# Nanobody substitutions against a bacterial DUF1993 protein

The target is a bacterial DUF1993 domain-containing protein.

Target sequence: MTLSMYQASVPVFLRALSNLQHVLRKGEAHAEARKYDPTLLLQGRLTVDMLPLTRQVQIATDMAKNGCARLAGVDPLKFEDNETSFAELHARIDRAVEYIKSFKAAQIDGSETRAVTIKTRSGEQHFEGEGYLLHFVIPNLFFHCTTAYAILREAGADLGKIDFIGKS

Starting nanobody, numbered sequentially: EVQLVESGGGLVQPGGSLRLSCTTSTSLSTILAMGWYRQAPGKQRELVASISHNGYTDYADSMKGRFTISRDNARNTVFLEMNNLTTEDTAVYYCNARLFGKRGGLDSYWGQGTQVTVSS

Co-folded model of the target and the binder:
Amino acid sequence: MTLSMYQASVPVFLRALSNLQHVLRKGEAHAEARKYDPTLLLQGRLTVDMLPLTRQVQIATDMAKNGCARLAGVDPLKFEDNETSFAELHARIDRAVEYIKSFKAAQIDGSETRAVTIKTRSGEQHFEGEGYLLHFVIPNLFFHCTTAYAILREAGADLGKIDFIGKS
Amino acid sequence: EVQLVESGGGLVQPGGSLRLSCTTSTSLSTILAMGWYRQAPGKQRELVASISHNGYTDYADSMKGRFTISRDNARNTVFLEMNNLTTEDTAVYYCNARLFGKRGGLDSYWGQGTQVTVSS
């Protein structure tokens, strides 16, 4: 049995986003327990040149959402980056999950050699589907999920590795 | 707010063809689904065709094989190609757009409609 492109993408993305929601809930609960406005956490960053929590979540959802669509050969649905609360970040994750679930395995399987082009600040990057998934999407998704986790952990939230990885 | 402008309606003979257009005020890249609906005199509005952002199309049974929905993302336009028209296709045709709401759920927007009349 070989791992399909669908099995390596959609279930992985959905689990990562579910775990991200869990991490965010624990971060919000920390602020509530400490009796400060949870929205203060949204501007938290690990250092001056790293993006704040809100942007980490926005980018994580974009990596999963856009990754799924591009593997299916579809231009990604665009989300506006305008969240200002935990409730809105959760709603964004919910929309990403709903969108990802709308793709069928038949749209994604066989995408190993599908041409994928993305636009970056420095120009276009060109991939085939397997390289795009393994070397661009997955590393970026977990980088931003991990950074969101780390921002909240550094702020004092009761988070451990199991919260990030999730239970099997 | 999303504005939708339909065009391409008019008078056509039975067996004829028309192409309807719907241009949106926002990028099609933000729209979850576009659709064409119609309302004949004395009848309720009914789905004609829809196209989702993920590429799926859906057609009412009576339109299959005669009507084709398509989109042009560069022009923010959705088209309805209508072929082999009959007098029963006479109606006002409305464009519809559905988007995710910021707080969840779906927001729905409608155009003003364009008249299609099939008459000898």

Every structure and binding outcome here comes from prediction, and none has been measured.

## CDR1 and the edge of CDR2

The first mutant, p.Thr30Asp, ranks lower than the starting design. The binder's Thr30 rests against target Lys78, and with Asp there the model cannot place the binder reliably. An acid beside a lysine looks attractive, but target Glu80 is also nearby and may repel it. The starting design remains the parent, the best so far, on which the next mutant is built.

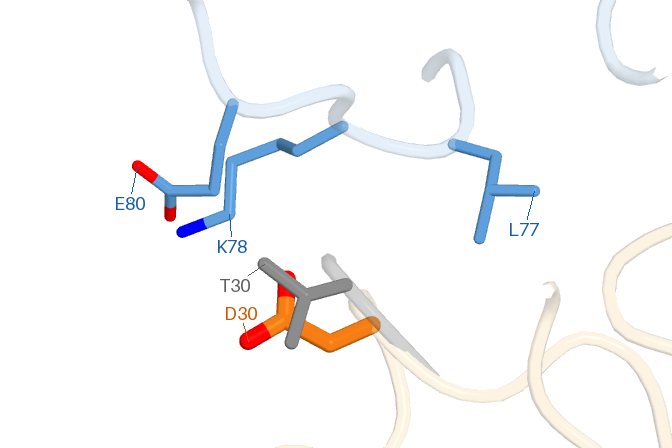
p.Thr30Asp near target Leu77, Lys78 and Glu80, with the old side chain in gray, the new one in orange and target residues in blue. Here and below, any dashes link polar atoms that lie close in one sampled model; the text follows the consensus of the predictions, so the two can differ.

With p.Ser29Asp/p.Tyr56Asn, the ranking is essentially unchanged and the parent stays. Binder residue 29 hydrogen bonds to target Lys78 backbone to backbone, so the bond survives a new side chain. Asn56 gives up the hydrogen bond and packing that Tyr56 has with target Gln107. That loss is either cheap or offset by Asp29.

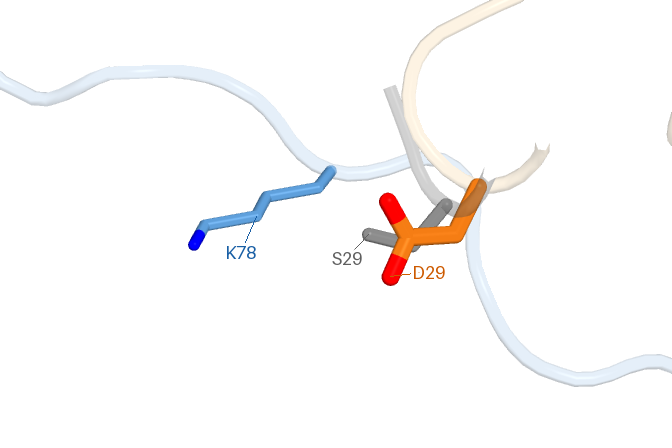
p.Ser29Asp beside target Lys78.

The pair p.Tyr56Trp/p.Gly101Asn comes out ahead in the prediction and becomes the parent. Trp56 keeps the bond and packing with target Gln107, and its larger ring also reaches target Lys104. Binder residue 101 only grazes target Arg95, before and after. The new contact makes Trp56 the likelier contributor, though this mutant cannot separate the two.

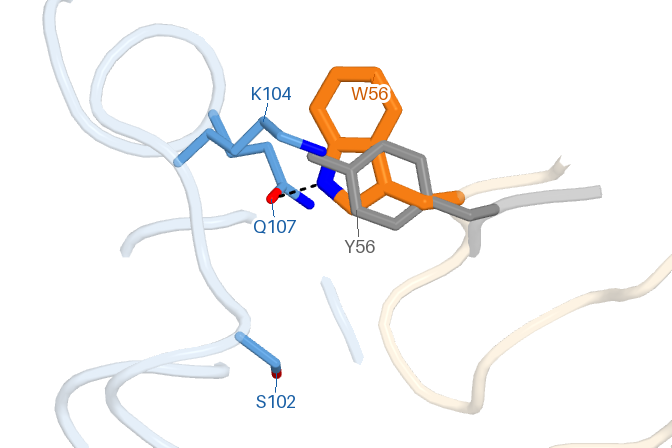
p.Tyr56Trp with target Ser102, Lys104 and Gln107.

## CDR3 and the target's helical face

Next, p.Thr30Phe/p.Leu32Met/p.Lys102Thr/p.Gly104Tyr ranks far lower and is dropped. No dependable binding mode emerges, so only the parent's contacts offer clues. Threonine cannot replace the salt bridge from binder Lys102 to target Glu88, and a tyrosine at 104 may crowd the target helix around Ala91 and Arg95. The blame could lie with any of the four substitutions.

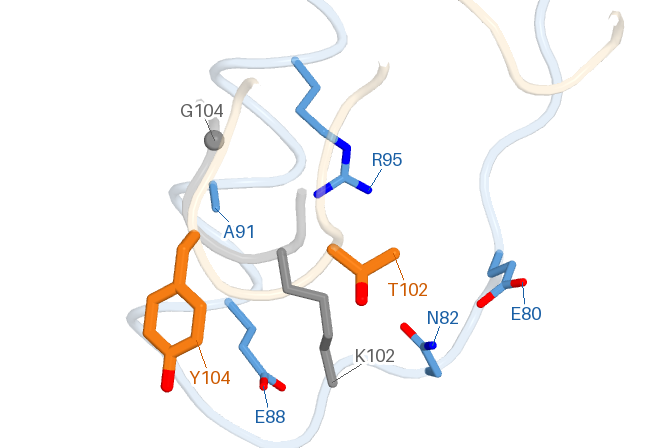
p.Lys102Thr and p.Gly104Tyr near target Glu88, Ala91 and Arg95.

The mutant p.Thr30Ser/p.Asn54Gln/p.Lys102Ser/p.Arg103Gly is expected to reduce affinity sharply, so the parent stands. Its placement is again uncertain. The Glu88 salt bridge is no longer possible, and lengthening binder Asn54 may upset its hydrogen bonds to target Ser102 and its fit against Phe103. Binder Arg103, which pairs with Glu88 in the starting design, only skims target Ala91 in this parent.

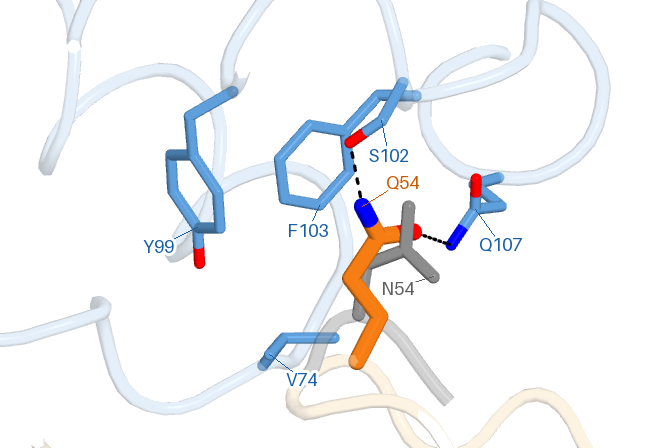
p.Asn54Gln among target Tyr99, Ser102, Phe103 and Gln107.

## CDR2 between the target's loop and helix

On its own, p.His53Tyr ranks level with the parent and is not kept. Binder His53 lies against target Pro76 and Leu77 and hydrogen bonds to Tyr99. Tyrosine loses that bond but extends the packing to Asp75, while binder Asn54 settles against target Ser102. It looks like an even trade.

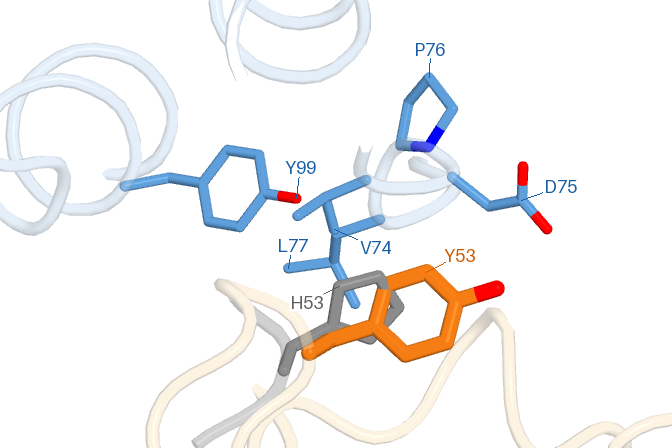
p.His53Tyr beside target Asp75, Pro76, Leu77 and Tyr99.

Combined as p.His53Tyr/p.Leu106Ile, it comes out behind in the prediction and is discarded. The model finds no convincing arrangement for the complex. Since Tyr53 alone is neutral, suspicion falls on Ile106 or the pairing. Binder Leu106 hardly meets target Glu98, so the contacts do not explain the drop.

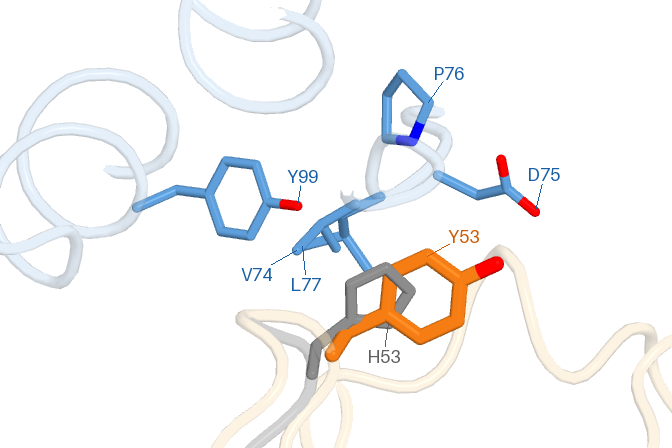
p.His53Tyr, from the double mutant, near target Pro76, Leu77 and Tyr99.

The single substitution p.His53Leu is predicted to destabilize the complex severely, and the parent is retained. The binder has no well-defined position. Losing the bond to target Tyr99 cannot be the whole reason, because Tyr53 loses it too. More plausibly, a branched, wholly nonpolar side chain suits this partly polar site poorly.

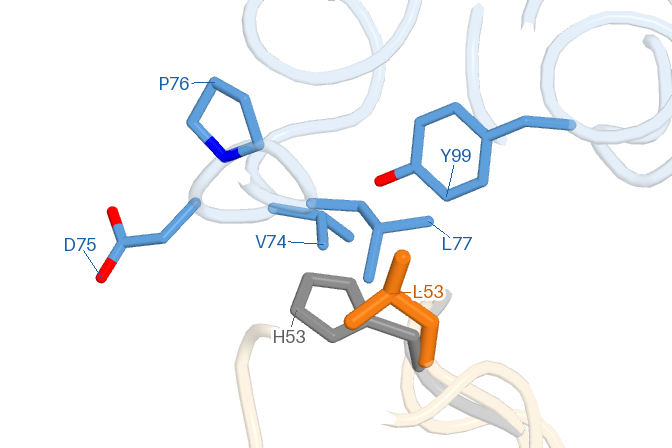
p.His53Leu laid onto the parent's pose, with target Asp75, Pro76, Leu77 and Tyr99.

## The target's rims at Gln107, Glu80 and Glu88

The combination p.Ser29Asp/p.Asn54His/p.Trp56Asn/p.Asn101Gly ranks lower and is set aside. Asp29 adds packing against target Lys78, and Gly101 makes a backbone hydrogen bond to target Arg95. CDR2, however, loses ground: His54 keeps one bond to target Ser102 and its contact with Phe103, but not the bonds to the Ser102 backbone or Gln107. Asn56 holds nothing steadily. These losses presumably outweigh the gains.

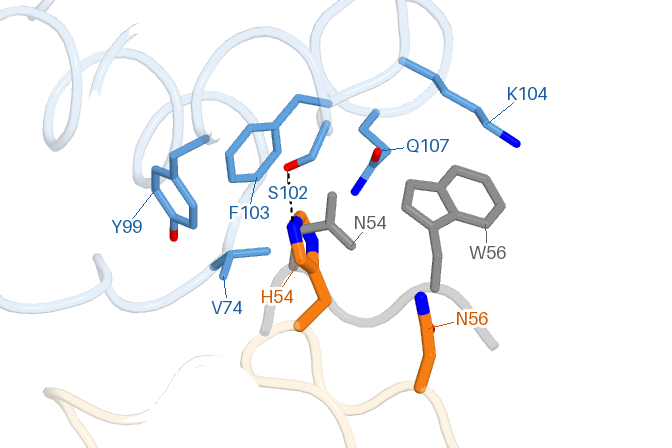
p.Asn54His and p.Trp56Asn facing target Ser102, Phe103, Lys104 and Gln107.

Back in CDR1, p.Thr30Tyr is expected to enhance affinity and is carried forward. Where threonine touches only target Lys78, tyrosine spans Lys78 and Glu80. A ring can lie along the aliphatic stems of both charged side chains without bringing a charge of its own, which may be why it fares better than Asp. The earlier Phe30 came with too many other substitutions to show whether the hydroxyl matters.

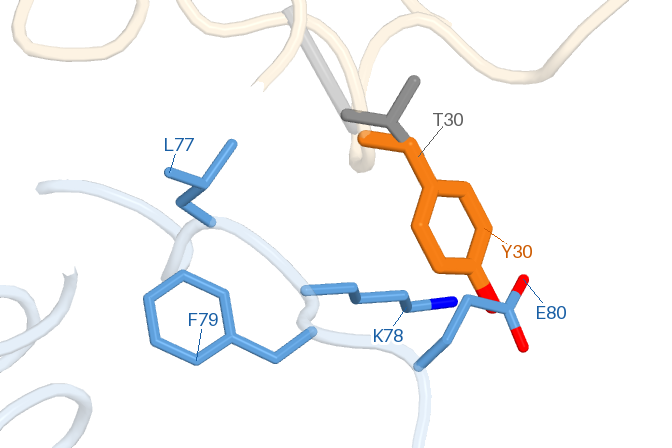
p.Thr30Tyr alongside target Lys78, Phe79 and Glu80.

Against this new parent, p.Asn54His/p.Lys102Arg comes out behind in the prediction and is not adopted. Binder Lys102 now contacts target Asn82 as well as Glu88. Arginine retains the Asn82 contacts and the salt bridge but loses the packing against Glu88. His54 again lacks the bond to the target's Ser102 backbone. Either loss could matter, and a new backbone bond from binder Asn101 to target Arg95 does not make up the difference.

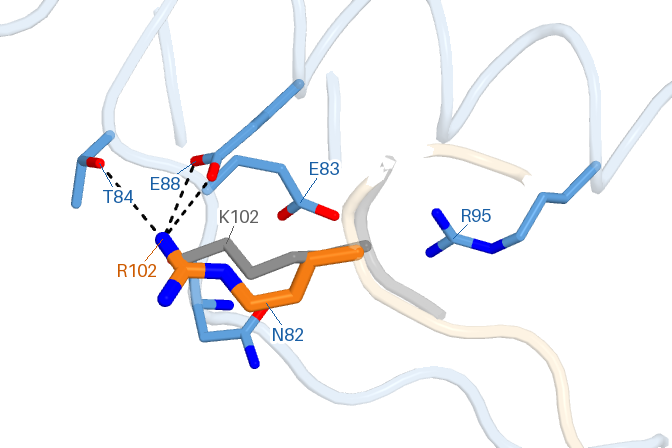
p.Lys102Arg near target Asn82, Thr84 and Glu88.

A lower rank also follows p.Asn101Asp, leaving the parent in place. Both side chains make only glancing contact with target Arg95, and no salt bridge forms. The contacts give no explanation, although extra negative charge may be unwelcome facing a helix that carries Glu88, Asp94 and Glu98.

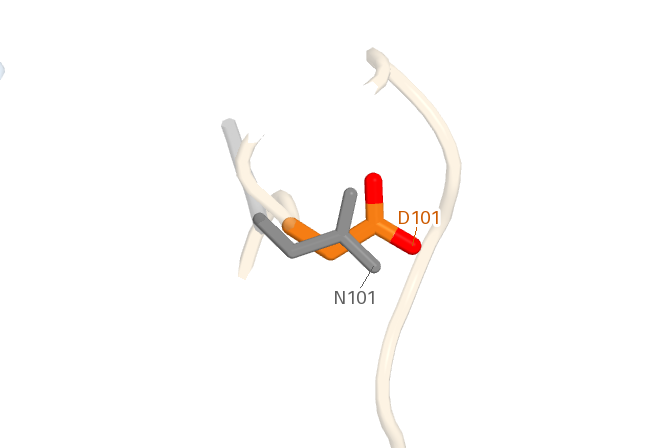
p.Asn101Asp, with no target residue close enough to be drawn.

## Around target Leu77, Arg95 and Tyr99

With p.His53Gln, predicted affinity is about the same, so the parent keeps its histidine. Glutamine preserves the hydrogen bond to target Tyr99 and the contact with Leu77. It leaves Pro76, but leans on Tyr99 and bonds to the Asp75 backbone. His, Tyr and Gln all carry a polar group, which may be what Leu lacks here.

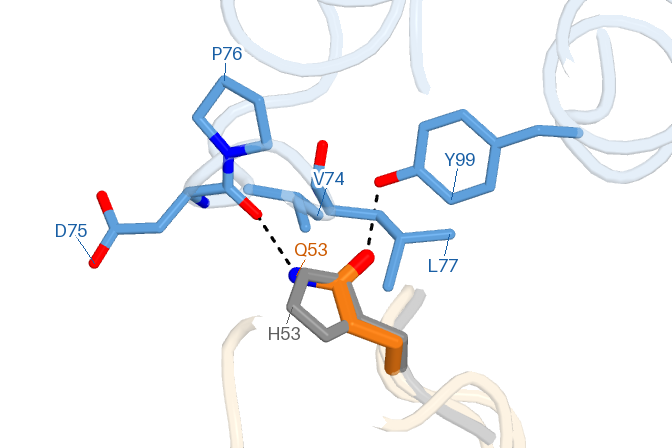
p.His53Gln among target Asp75, Pro76, Leu77 and Tyr99.

The substitution p.Lys102Tyr ranks far lower and is rejected. The salt bridge to target Glu88 and the contacts with Asn82 vanish, and the ring merely brushes Ala91 and Arg95. Binder Leu32 gains contact with target Tyr99, evidently too little to compensate. As a lone substitution, this is the clearest sign that the site favors a long, positive side chain.

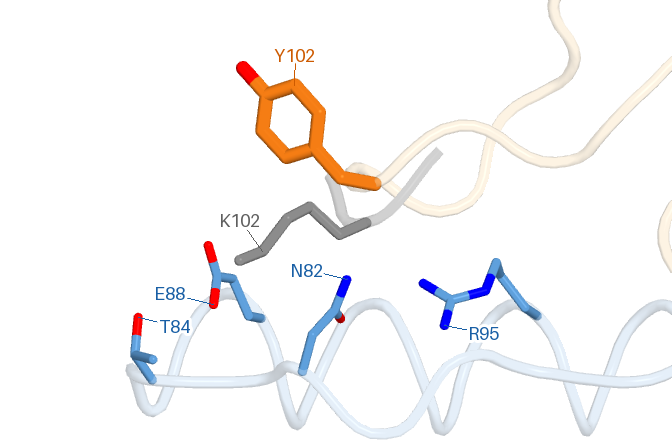
p.Lys102Tyr near target Asn82, Glu88 and Arg95.

For p.Ile31Ala/p.Phe100Ala, the prediction is a much less stable complex, and the parent is unchanged. Binder Phe100 nestles among target Leu77, Phe79, Arg95 and Glu98, whereas alanine reaches only Arg95. CDR2 loosens too, with Asn54 losing contacts to target Ser102 and Phe103, and Trp56 to Lys104. The missing ring is the probable cause, although Ile31, which has little target contact, might support the binder's own loops.

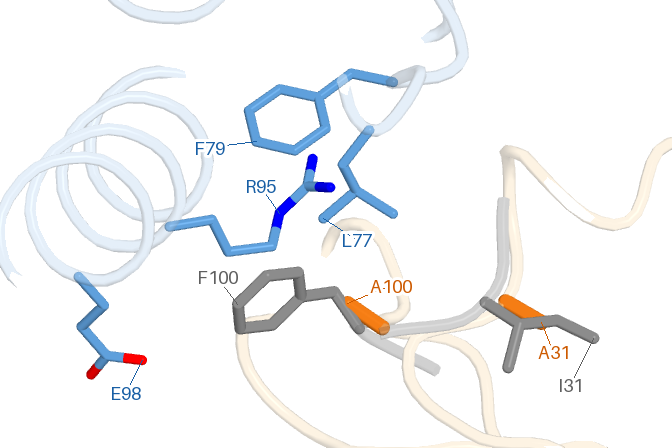
p.Phe100Ala and p.Ile31Ala with target Leu77, Phe79, Arg95 and Glu98.

The mutant p.Leu32Phe/p.Ser52Lys/p.His53Gln/p.Asn54His comes out far ahead in the prediction and replaces the parent. Phe32 presses against target Tyr99 and Ser102, where leucine had little contact, while Lys52 only grazes Ser102. Gln53 hydrogen bonds to target Tyr99 and the backbones of Asp75 and Leu77. His54 lies against target Tyr99 and Phe103 and bonds to Ser102 and Gln107. In exchange, binder Phe100 loses target Phe79, and binder Lys102 loses Asn82.

Gln53 alone is neutral and His54 appears in two lower-ranked mutants, so the gain may come from Phe32, or from three side chains closing around Tyr99 together. No single substitution can be credited.

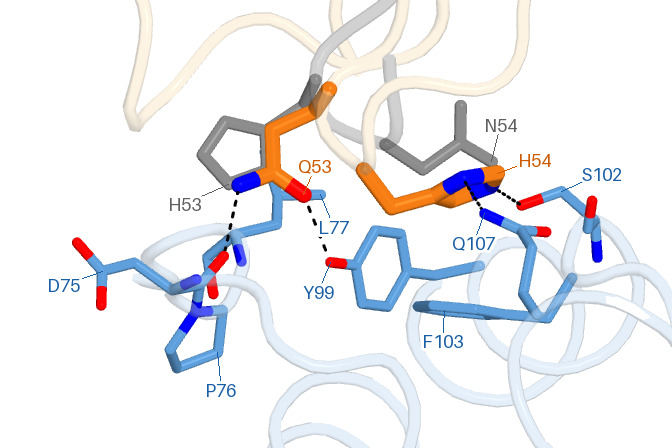
p.His53Gln and p.Asn54His with target Asp75, Leu77, Tyr99, Ser102, Phe103 and Gln107.

## What the target favors

That mutant is the best design overall, ranking far higher than the start, with a confidently predicted interface. It carries p.Thr30Tyr/p.Leu32Phe/p.Ser52Lys/p.His53Gln/p.Asn54His/p.Tyr56Trp/p.Gly101Asn.

Final sequence: EVQLVESGGGLVQPGGSLRLSCTTSTSLSYIFAMGWYRQAPGKQRELVASIKQHGWTDYADSMKGRFTISRDNARNTVFLEMNNLTTEDTAVYYCNARLFNKRGGLDSYWGQGTQVTVSS

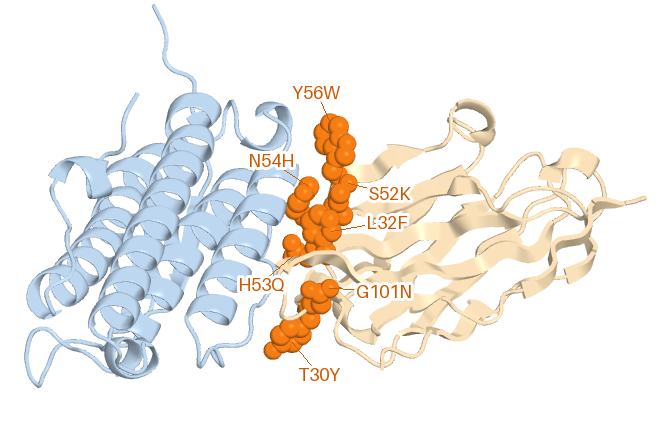
The whole final complex, with the target in pale blue, the binder in pale orange and the side chains that differ from the start as orange spheres.

The predictions favor surrounding target Leu77 and Tyr99. The binder does this with aromatic rings at 32 and 100 and a hydrogen-bonding side chain at 53. Position 54 appears to need a polar group that reaches target Ser102 while lying against Phe103: Asn serves, and His features in an improvement only alongside Phe32, Lys52 and Gln53.

At the edges, they favor Tyr30 across target Lys78 and Glu80, where it also hydrogen bonds to Glu80 in the final model, and probably Trp56 against target Lys104 and Gln107. Binder Lys102 is worth keeping for its salt bridge to target Glu88. Position 29 bonds through its backbone and seems more forgiving.

The predictions argue against Asp at binder positions 30 or 101, Leu at 53, removing the positive charge at 102 and, most likely, shrinking Phe100.